The target was protein SCO1/2 from Sphingomonadaceae, possibly one domain of it. Its site consisted mostly of loops, with some helix and strand residues alongside, and the binder was a 119-residue nanobody.

Target sequence: MNLPRIALLSLLLSLGPVLAGCDKTPPAEPPLAGSSIGGPFTLIDQQGKTVRASDFAGKYRIVYFGYTYCPDVCPVDMQNIGGGMAKLRPTDPDLARKVAVIFISLDPERDTPDVVGKFVSAFGPDIIGLTGSAKAIDAAAKEYKVFYKKAQPEGASGYLINHSNAAYLMGPQGEPIALLSADESPQAVADELRKWVQ

Starting nanobody: EVQLLESGGGLVQPGGSLRLSCAASGRDIEYLILAWFRQAPGKERELVSEIFGDDPPKYADSVKGRFTISRDNSKNTLYLQMNSLKPEDTAVYYCNAINLGHGGIGVYWGQGTLVTVSS

Co-folded model of the target and the binder:
């Protein structure tokens, strides 16, 4: 009488994985899995505190490279990232607590800790703004495969930085997971975080 | 949208050579993070090599000195030259591109090409 109940329970437990394997592409694998994007950094936050990539161990991270003098793209992308987090806090508070939002400056000459701190505060609470030496910033950008180059358009009162505009979602061990649609909407960012953050 | 098409896989003896090609369309490859991945039977997909901008190419330890990644921007094509092939190199090889800029931010994969190293 006892073996049929154990066999039925074991059979029910074995059926779950079979349903996940119907797609030709590998199911549920993060788009950036196995990529070399990411790595160590040592930078300075908006309070002048040294921050290392290892300080985020156990947390998912949204990592965005930009600069505070960016006229349009960086503020829009950061507003969508911050807005995505704001959508999650009331509906998915445990998920939201697992995510750190990190802005990394590409512009050490103008983006001091105070300047970066004022910039990131406009987009939401608890956003970490990082700057540092030109060498430290360049090392971080290389680890994340970020192109950047100064440009000074004729007649401009200062320089711009042409750079990669991707928002990276990194996992708890610093592994690359996905590119977030920070250029679309706050809702797109929130939906992607719900998909990947476990 | 970026599209990737691999070719050049096949059966080869240990110690032999193959050259894989990945033809890209939809974006100039000089603006992409380009990589070769492989997946052996029963194993997870692993990075083989990566090329990006003016940075030195990266290689998995298992292929260093034997494999060479390169690109030809005029042909919009990524290559993997595989020398001194071993049975352990048997896998499906995938071309990968990551676009971080104009023309669709995203991650793109080819369909894969089978490399079999067998005596």
């Amino acid at each position: 009488m006892n073996l049929p109940r154990i066999a039925l329970l074991s059979l029910l437990l074995s059926l779950g994985p079979v349903l996940a394997g119907c797609d030709k592409t590998p199911p549920a694998e993060p788009p950036l899995a196995g990529s070399s994007i990411g790595g160590p950094f040592t930078l300075i936050d908006q309070q002048g505190k040294t921050v290392r990539a290892s300080d985020f161990a156990g947390k998912y991270r949204i990592v965005y490279f930009g600069y505070t003098y960016c006229p349009d793209v960086c503020p829009v992308d950061m507003q969508n990232i911050g807005g995505g987090m704001a959508k999650l806090r009331p509906t998915d508070p445990d998920l939201a607590r697992k995510v750190a939002v990190i802005f990394i400056s590409l512009d050490p000459e103008r983006d001091t800790p105070d300047v970066v701190g004022k910039f990131v505060s406009a987009f939401g609470p608890d956003i970490i703004g990082l700057t540092g030496s030109a060498k430290a910033i360049d090392a971080a950008a290389k680890e994340y495969k970020v192109f950047y180059k100064k440009a000074q358009p004729e007649g401009a009162s200062g320089y711009l930085i042409n750079h990669s505009n991707a928002a990276y979602l990194m996992g708890p061990q610093g592994e690359p997971i996905a590119l977030l649609s920070a250029d679309e909407s706050p809702q797109a960012v929130a939906d992607e975080l719900r998909k990947w953050v476990q | 949208e970026v599209q990737l098409l691999e070719s050049g896989g096949g059966l080869v003896q240990p110690g032999g050579s193959l050259r894989l090609s990945c033809a890209a369309s939809g974006r100039d490859i000089e603006y992409l993070i380009l990589a070769w991945f492989r997946q052996a039977p029963g194993k997870e997909r692993e990075l083989v090599s990566e090329i990006f901008g003016d940075d030195p190419p990266k290689y998995a330890d298992s292929v260093k000195g034997r494999f060479t990644i390169s690109r030809d921007n005029s042909k919009n094509t990524l290559y993997l030259q595989m020398n001194s092939l071993k049975p352990e190199d048997t896998a499906v090889y995938y071309c990968n591109a990551i676009n971080l800029g104009h023309g669709g931010i995203g991650v793109y994969w080819g369909q894969g090409t089978l490399v079999t190293v067998s005596s």

Numbering runs sequentially along each chain, without an antibody scheme. All structures and binding outcomes here are computational predictions, and none comes from an assay. Every mutation was in the binder, and each trial was made from and compared with the parent sequence, meaning the best design up to that point.

In trial 1, binding with F52A+L100Q+G106A was predicted to hold, so the parent sequence stayed. In CDR2, A52 lost the phenylalanine's packing on target K145, while binder E50 gained a salt bridge to that lysine. In CDR3, Q100 gave up some of leucine's packing but hydrogen-bonded to target Y168 and the K145 backbone, and A106 lost a faint contact with target L179. Gains and losses may have cancelled.

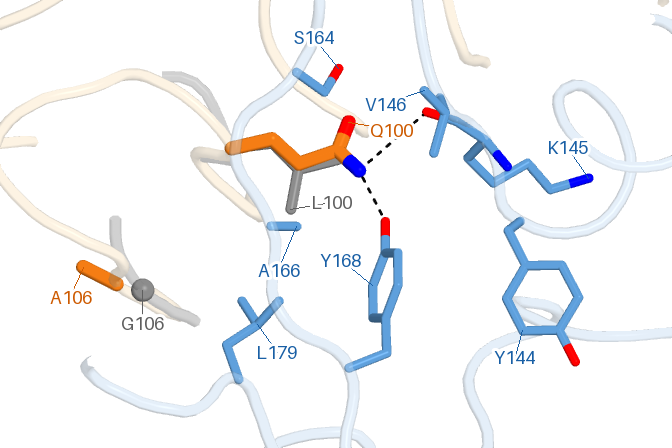
L100Q+G106A near target K145, S164, A166, Y168 and L179, with old side chains gray, new ones orange and target residues blue. Each close-up shows one of several predicted models, with close polar atoms joined by dashes; some don't hold up in repeat predictions, and the text doesn't count them.

With K58Y+I98F in trial 2, predicted binding was far poorer. Binder K58 in CDR2 had rested against target S36, and I98 in CDR3 against target L32. No reliable pose emerged, so crowding by either aromatic ring was only a guess.

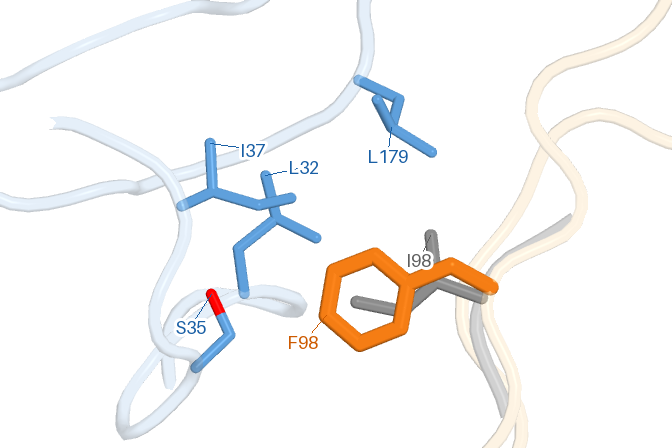
I98F beside target L32, S35, I37 and L179.

For trial 3, our model estimated that D55E+G106D greatly diminished binding. Binder D55 in CDR2 had no steady contact, and G106 only grazed target L179. A carboxylate beside that leucine could be costly, but the complex was too uncertain to tell.

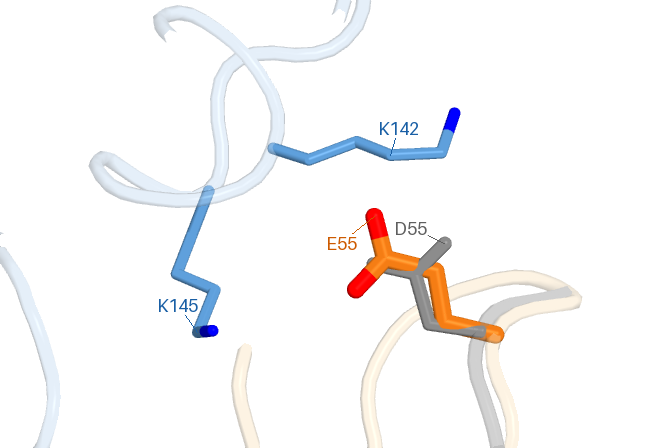
D55E near target K142 and K145, with the variant laid onto the parent's pose.

In trial 4, F52W+K58R+L100Y was computed to destabilize the complex. All three enlarged residues already touching the target, including L100, which sat among target K145, S164, A166, Y168 and L179. Space may have run short, though there was no trustworthy pose to check.

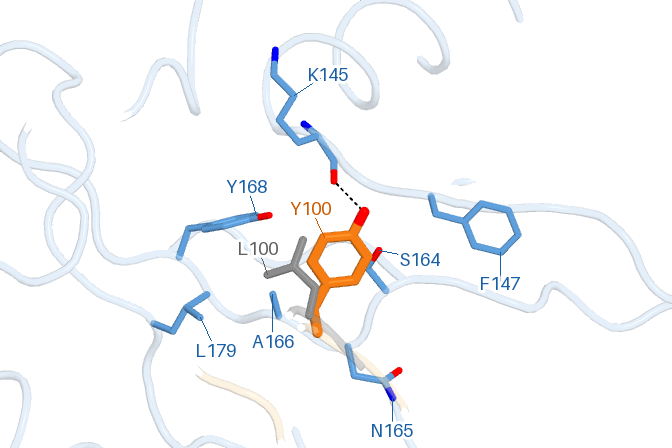
L100Y among target K145, S164, A166, Y168 and L179.

For G101S in trial 5, predicted affinity improved over the parent sequence. The glycine had made no steady contact, and serine only brushed target N165. However, binder H102 gained hydrogen bonds to target D77 and N165, and E50 formed its salt bridge with target K145. Replacing a flexible glycine may have settled CDR3. The mutation was carried forward.

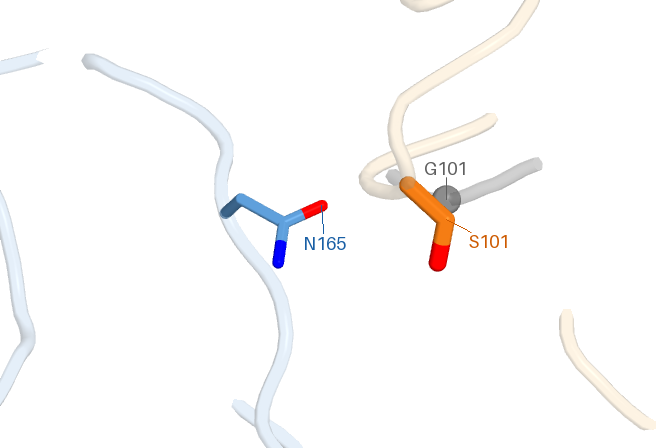
G101S beside target N165.

After E50K+F52L+L100I in trial 6, the binder was expected to hold on far more loosely, and the model could not place it confidently. Binder E50 had hydrogen-bonded to target S36 and paired with K145, which a lysine would probably repel. The other mutations reshaped two side chains that packed on the same K145, so the cause was unresolved.

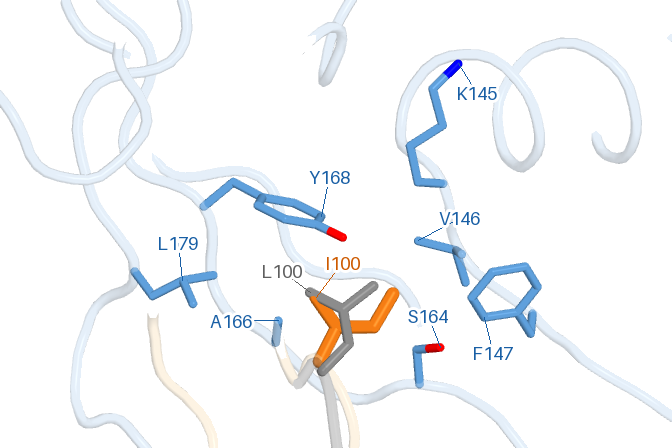
L100I among target K145, S164, A166, Y168 and L179.

Binding with G106A alone, in trial 7, was predicted to worsen sharply. Alanine grazed target L179 just as glycine had, and binder H102 gained packing on target V73. But backbone hydrogen bonds from binder L100 to target A166 and from H102 to target N165 disappeared, suggesting that the methyl disturbed this loop's fit.

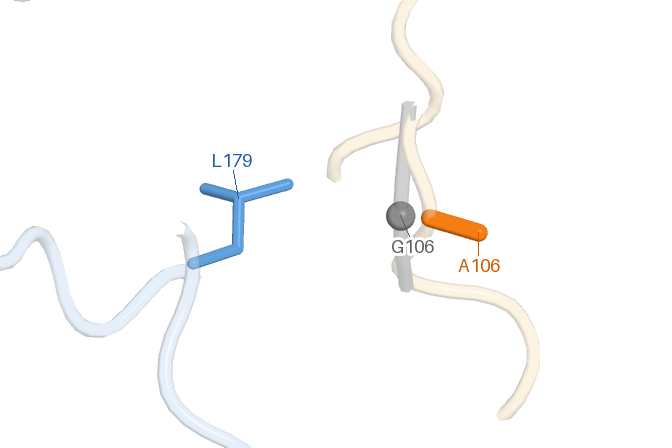
G106A beside target L179.

With S101R in trial 8, predicted binding was comparable, and serine stayed. Arginine traded the light touch on target N165 for packing on target F147. That such different side chains performed alike fitted the idea that leaving glycine was what mattered.

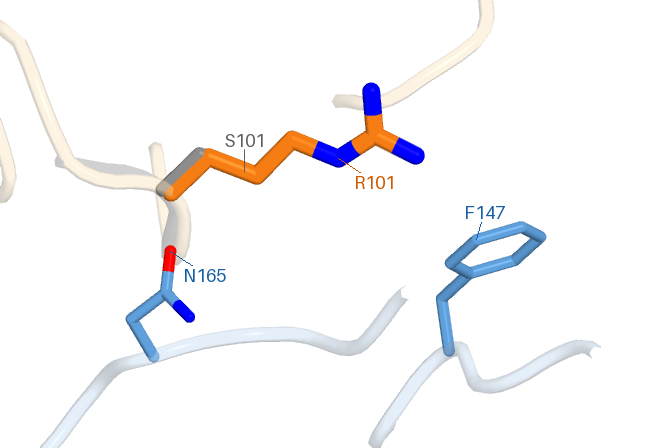
S101R near target F147 and N165.

For trial 9, our model estimated that F52W+L100G+G106L cut binding severely. Glycine removed the side chain that had packed on target K145, A166, Y168 and L179, while bulk was added near target K145 and L179. Without a dependable pose, these effects could not be separated.

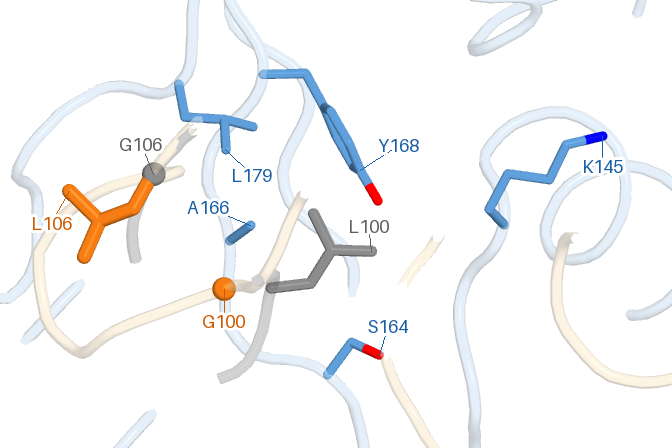
L100G+G106L near target K145, A166, Y168 and L179, laid onto the parent's pose.

In trial 10, L100F+S101T+G106D was computed to destabilize the complex heavily, leaving no credible pose. A ring and a branched side chain went where CDR3 ran along target N165 and A166, and a charge went near target L179. Any of them could have upset the backbone pairing.

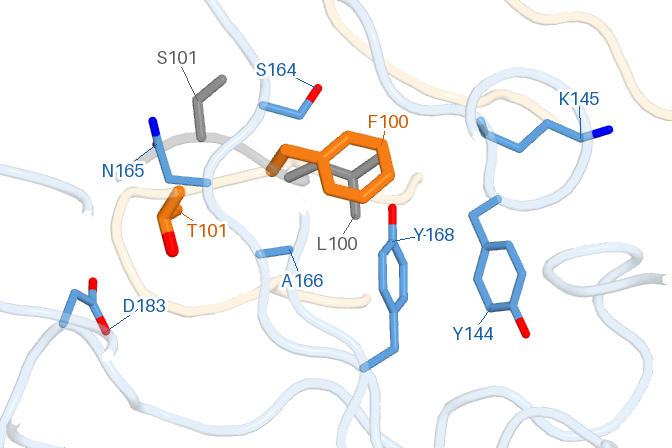
L100F+S101T near target K145, S164, N165 and Y168, laid onto the parent's pose.

For V107K in trial 11, predicted affinity fell far below the parent sequence. This CDR3 valine had packed on target P31 and L32, whereas lysine offered a hydrogen bond to the P31 backbone. Binder F37 lost its contact with target G34, and D55 replaced E50 as the partner of target K145. Even with binder Y31 now touching target F147, the new contacts apparently could not replace the nonpolar packing.

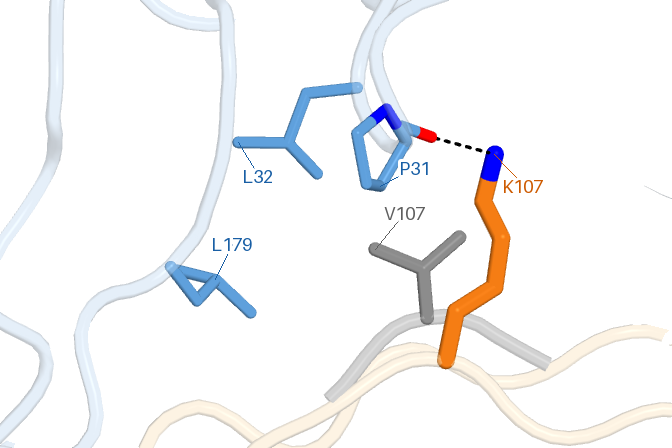
V107K beside target P31, L32 and L179.

After I98Q in trial 12, the binder was expected to grip far more loosely. Isoleucine had packed on target L32, and glutamine gave no convincing pose. A polar amide was probably a poor partner for that leucine.

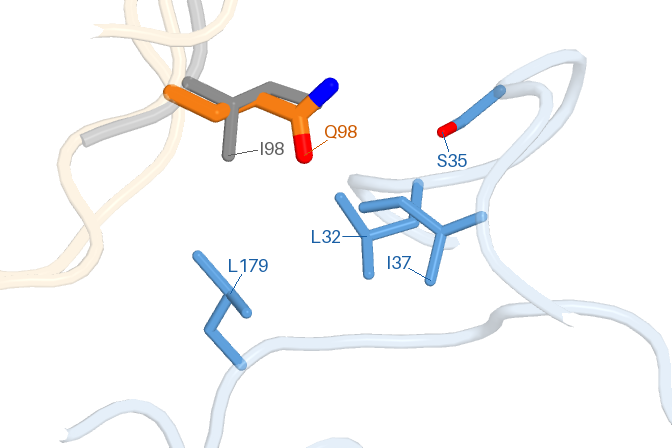
I98Q beside target L32, S35, I37 and L179.

Binding with F52D+I105N+G106W, in trial 13, was predicted to worsen greatly. Binder F52 had packed on target K145, and I105 in CDR3 on target A166 and L179. Both became smaller and polar while position 106 grew much larger, and the uncertain pose singled out none of them.

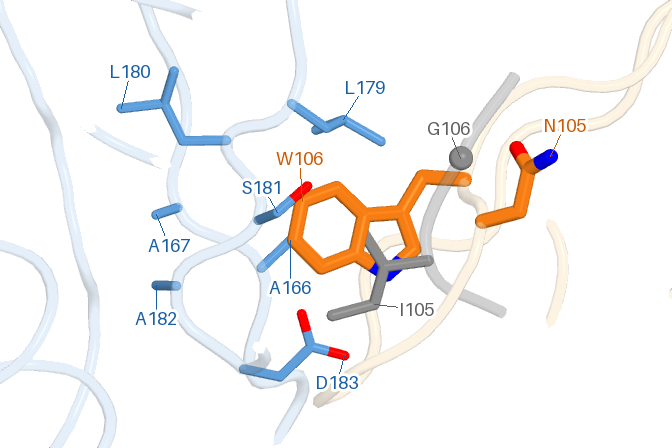
I105N+G106W near target A166, L179 and D183, laid onto the parent's pose.

With D55E+S101G in trial 14, predicted binding was poorer. Binder D55 had only skimmed target K142, while the longer E55 formed a salt bridge with target K145 and E50 lost its own. G101 made no steady contact, the pose shifted, and hydrogen bonds from binder L100 to target A166 and H102 to target D77 vanished. This looked like trial 5 in reverse, though D55E may have contributed.

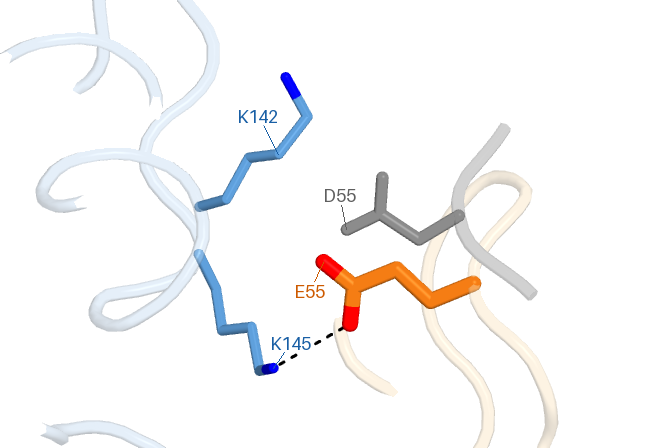
D55E near target K142 and K145.

For trial 15, our model estimated that L100N+G106A greatly boosted binding. The pose shifted, and N100 kept the backbone pairing with target N165 and A166 while replacing leucine's packing with hydrogen bonds to target S164, Y168 and the K145 backbone. A106 still only grazed target L179. Since this design differed from trial 7 only by L100N, asparagine made the difference when A106 was present, probably because its short amide satisfied the surrounding polar groups. Both mutations were carried forward.

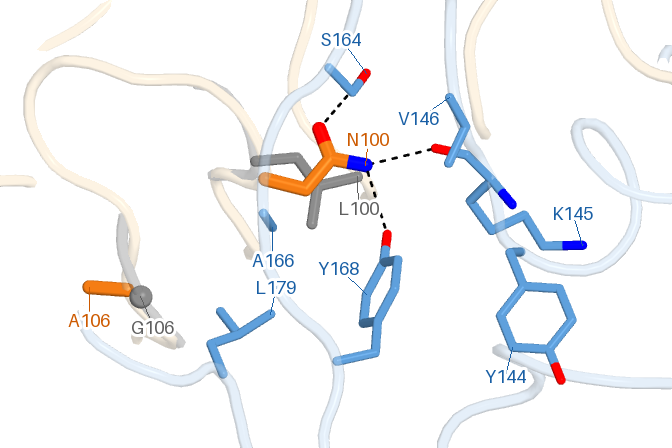
L100N+G106A near target K145, S164, A166, Y168 and L179.

In trial 16, D55E+N100L+A106G was computed to destabilize the complex strongly. Leucine restored the old packing but lost the amide's hydrogen bonds, and G106 still skimmed target L179. E55 again took over the salt bridge to target K145 from binder E50. The result supported the value of asparagine without isolating it.

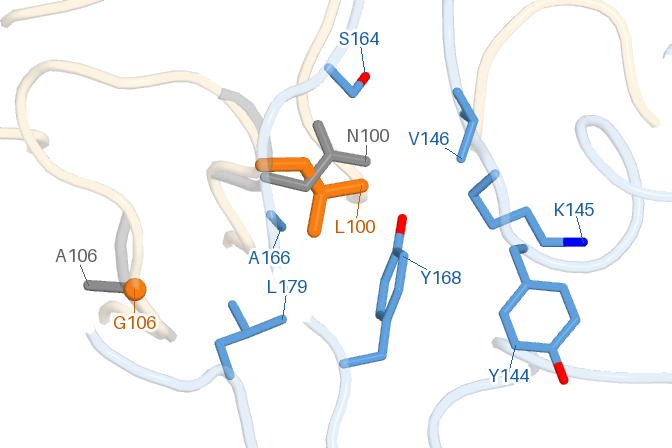
N100L+A106G near target K145, S164, A166, Y168 and L179.

For D28S+H102G+I105H in trial 17, predicted affinity rose above the parent sequence. H105 kept isoleucine's packing on target A166 and L179, and both packed on and hydrogen-bonded to target N165. G102 lost packing on target D183 but kept its backbone bond to N165, while binder S101 gained a hydrogen bond to target S164. Position 28 in CDR1 had no steady contact either way. The added polar contacts plausibly helped, but no mutation was tested alone. All three were carried forward.

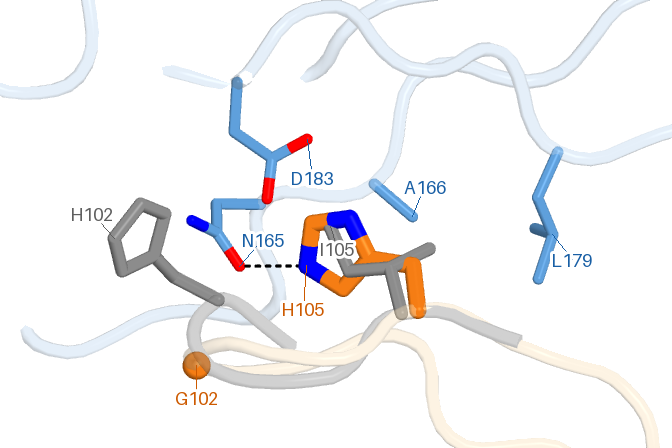
H102G+I105H near target N165, A166, L179 and D183.

After I98Q in trial 18, the binder was expected to hold on far more weakly than the parent sequence. Again no reliable pose formed, suggesting that the remodelled CDR3 still depended on isoleucine against target L32.

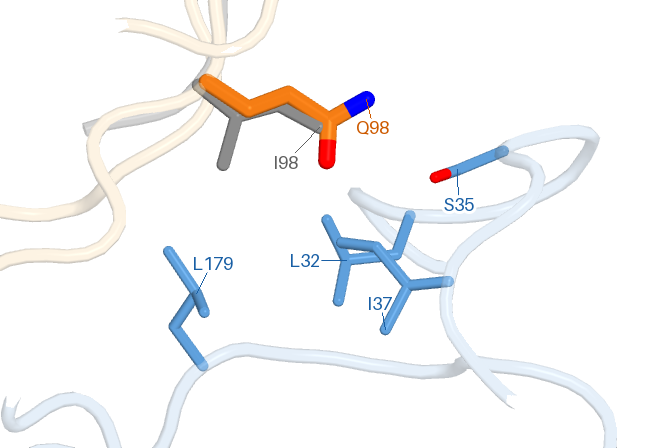
I98Q near target L32, S35, I37 and L179, laid onto the parent's pose.

The best design overall came from trial 17 and carried D28S+L100N+G101S+H102G+I105H+G106A. It was predicted to bind far better than the start, with a confidently modelled interface.

Final sequence: EVQLLESGGGLVQPGGSLRLSCAASGRSIEYLILAWFRQAPGKERELVSEIFGDDPPKYADSVKGRFTISRDNSKNTLYLQMNSLKPEDTAVYYCNAINNSGGGHAVYWGQGTLVTVSS

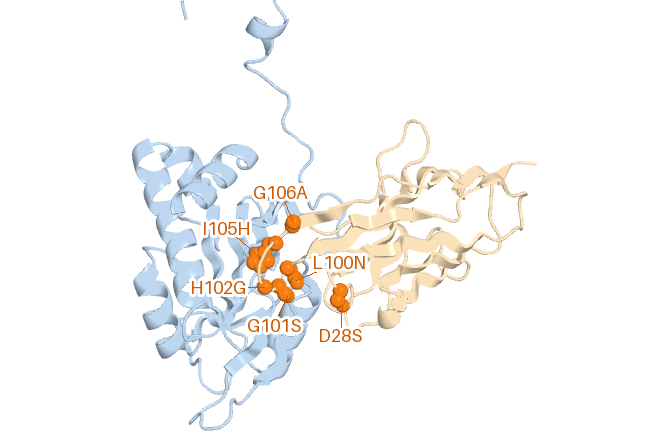
The final complex, with the target pale blue, the binder pale orange and side chains that differ from the start as orange spheres.

For this target, the predictions favor a CDR3 that pairs its backbone with target N165 and A166 and offers well-placed polar side chains. That meant asparagine at binder position 100 to reach target S164, Y168 and the K145 backbone, serine or arginine over glycine at 101, and, less certainly, histidine at 105 with glycine at 102. They also favor nonpolar I98 and V107 against target P31 and L32. Binder E50 bonded to target S36 and K145, F52 covered target K145 through F147, and I33 and F37 added packing, although none of these four was tested alone.

The predictions argue against glutamine at binder position 98, lysine at 107, and alanine at 106 while 100 is still leucine. Charge reversal at 50, glutamate at 55, aromatics at 100 and large or charged residues at 106 also appeared only in designs predicted to be worse, but always alongside other mutations.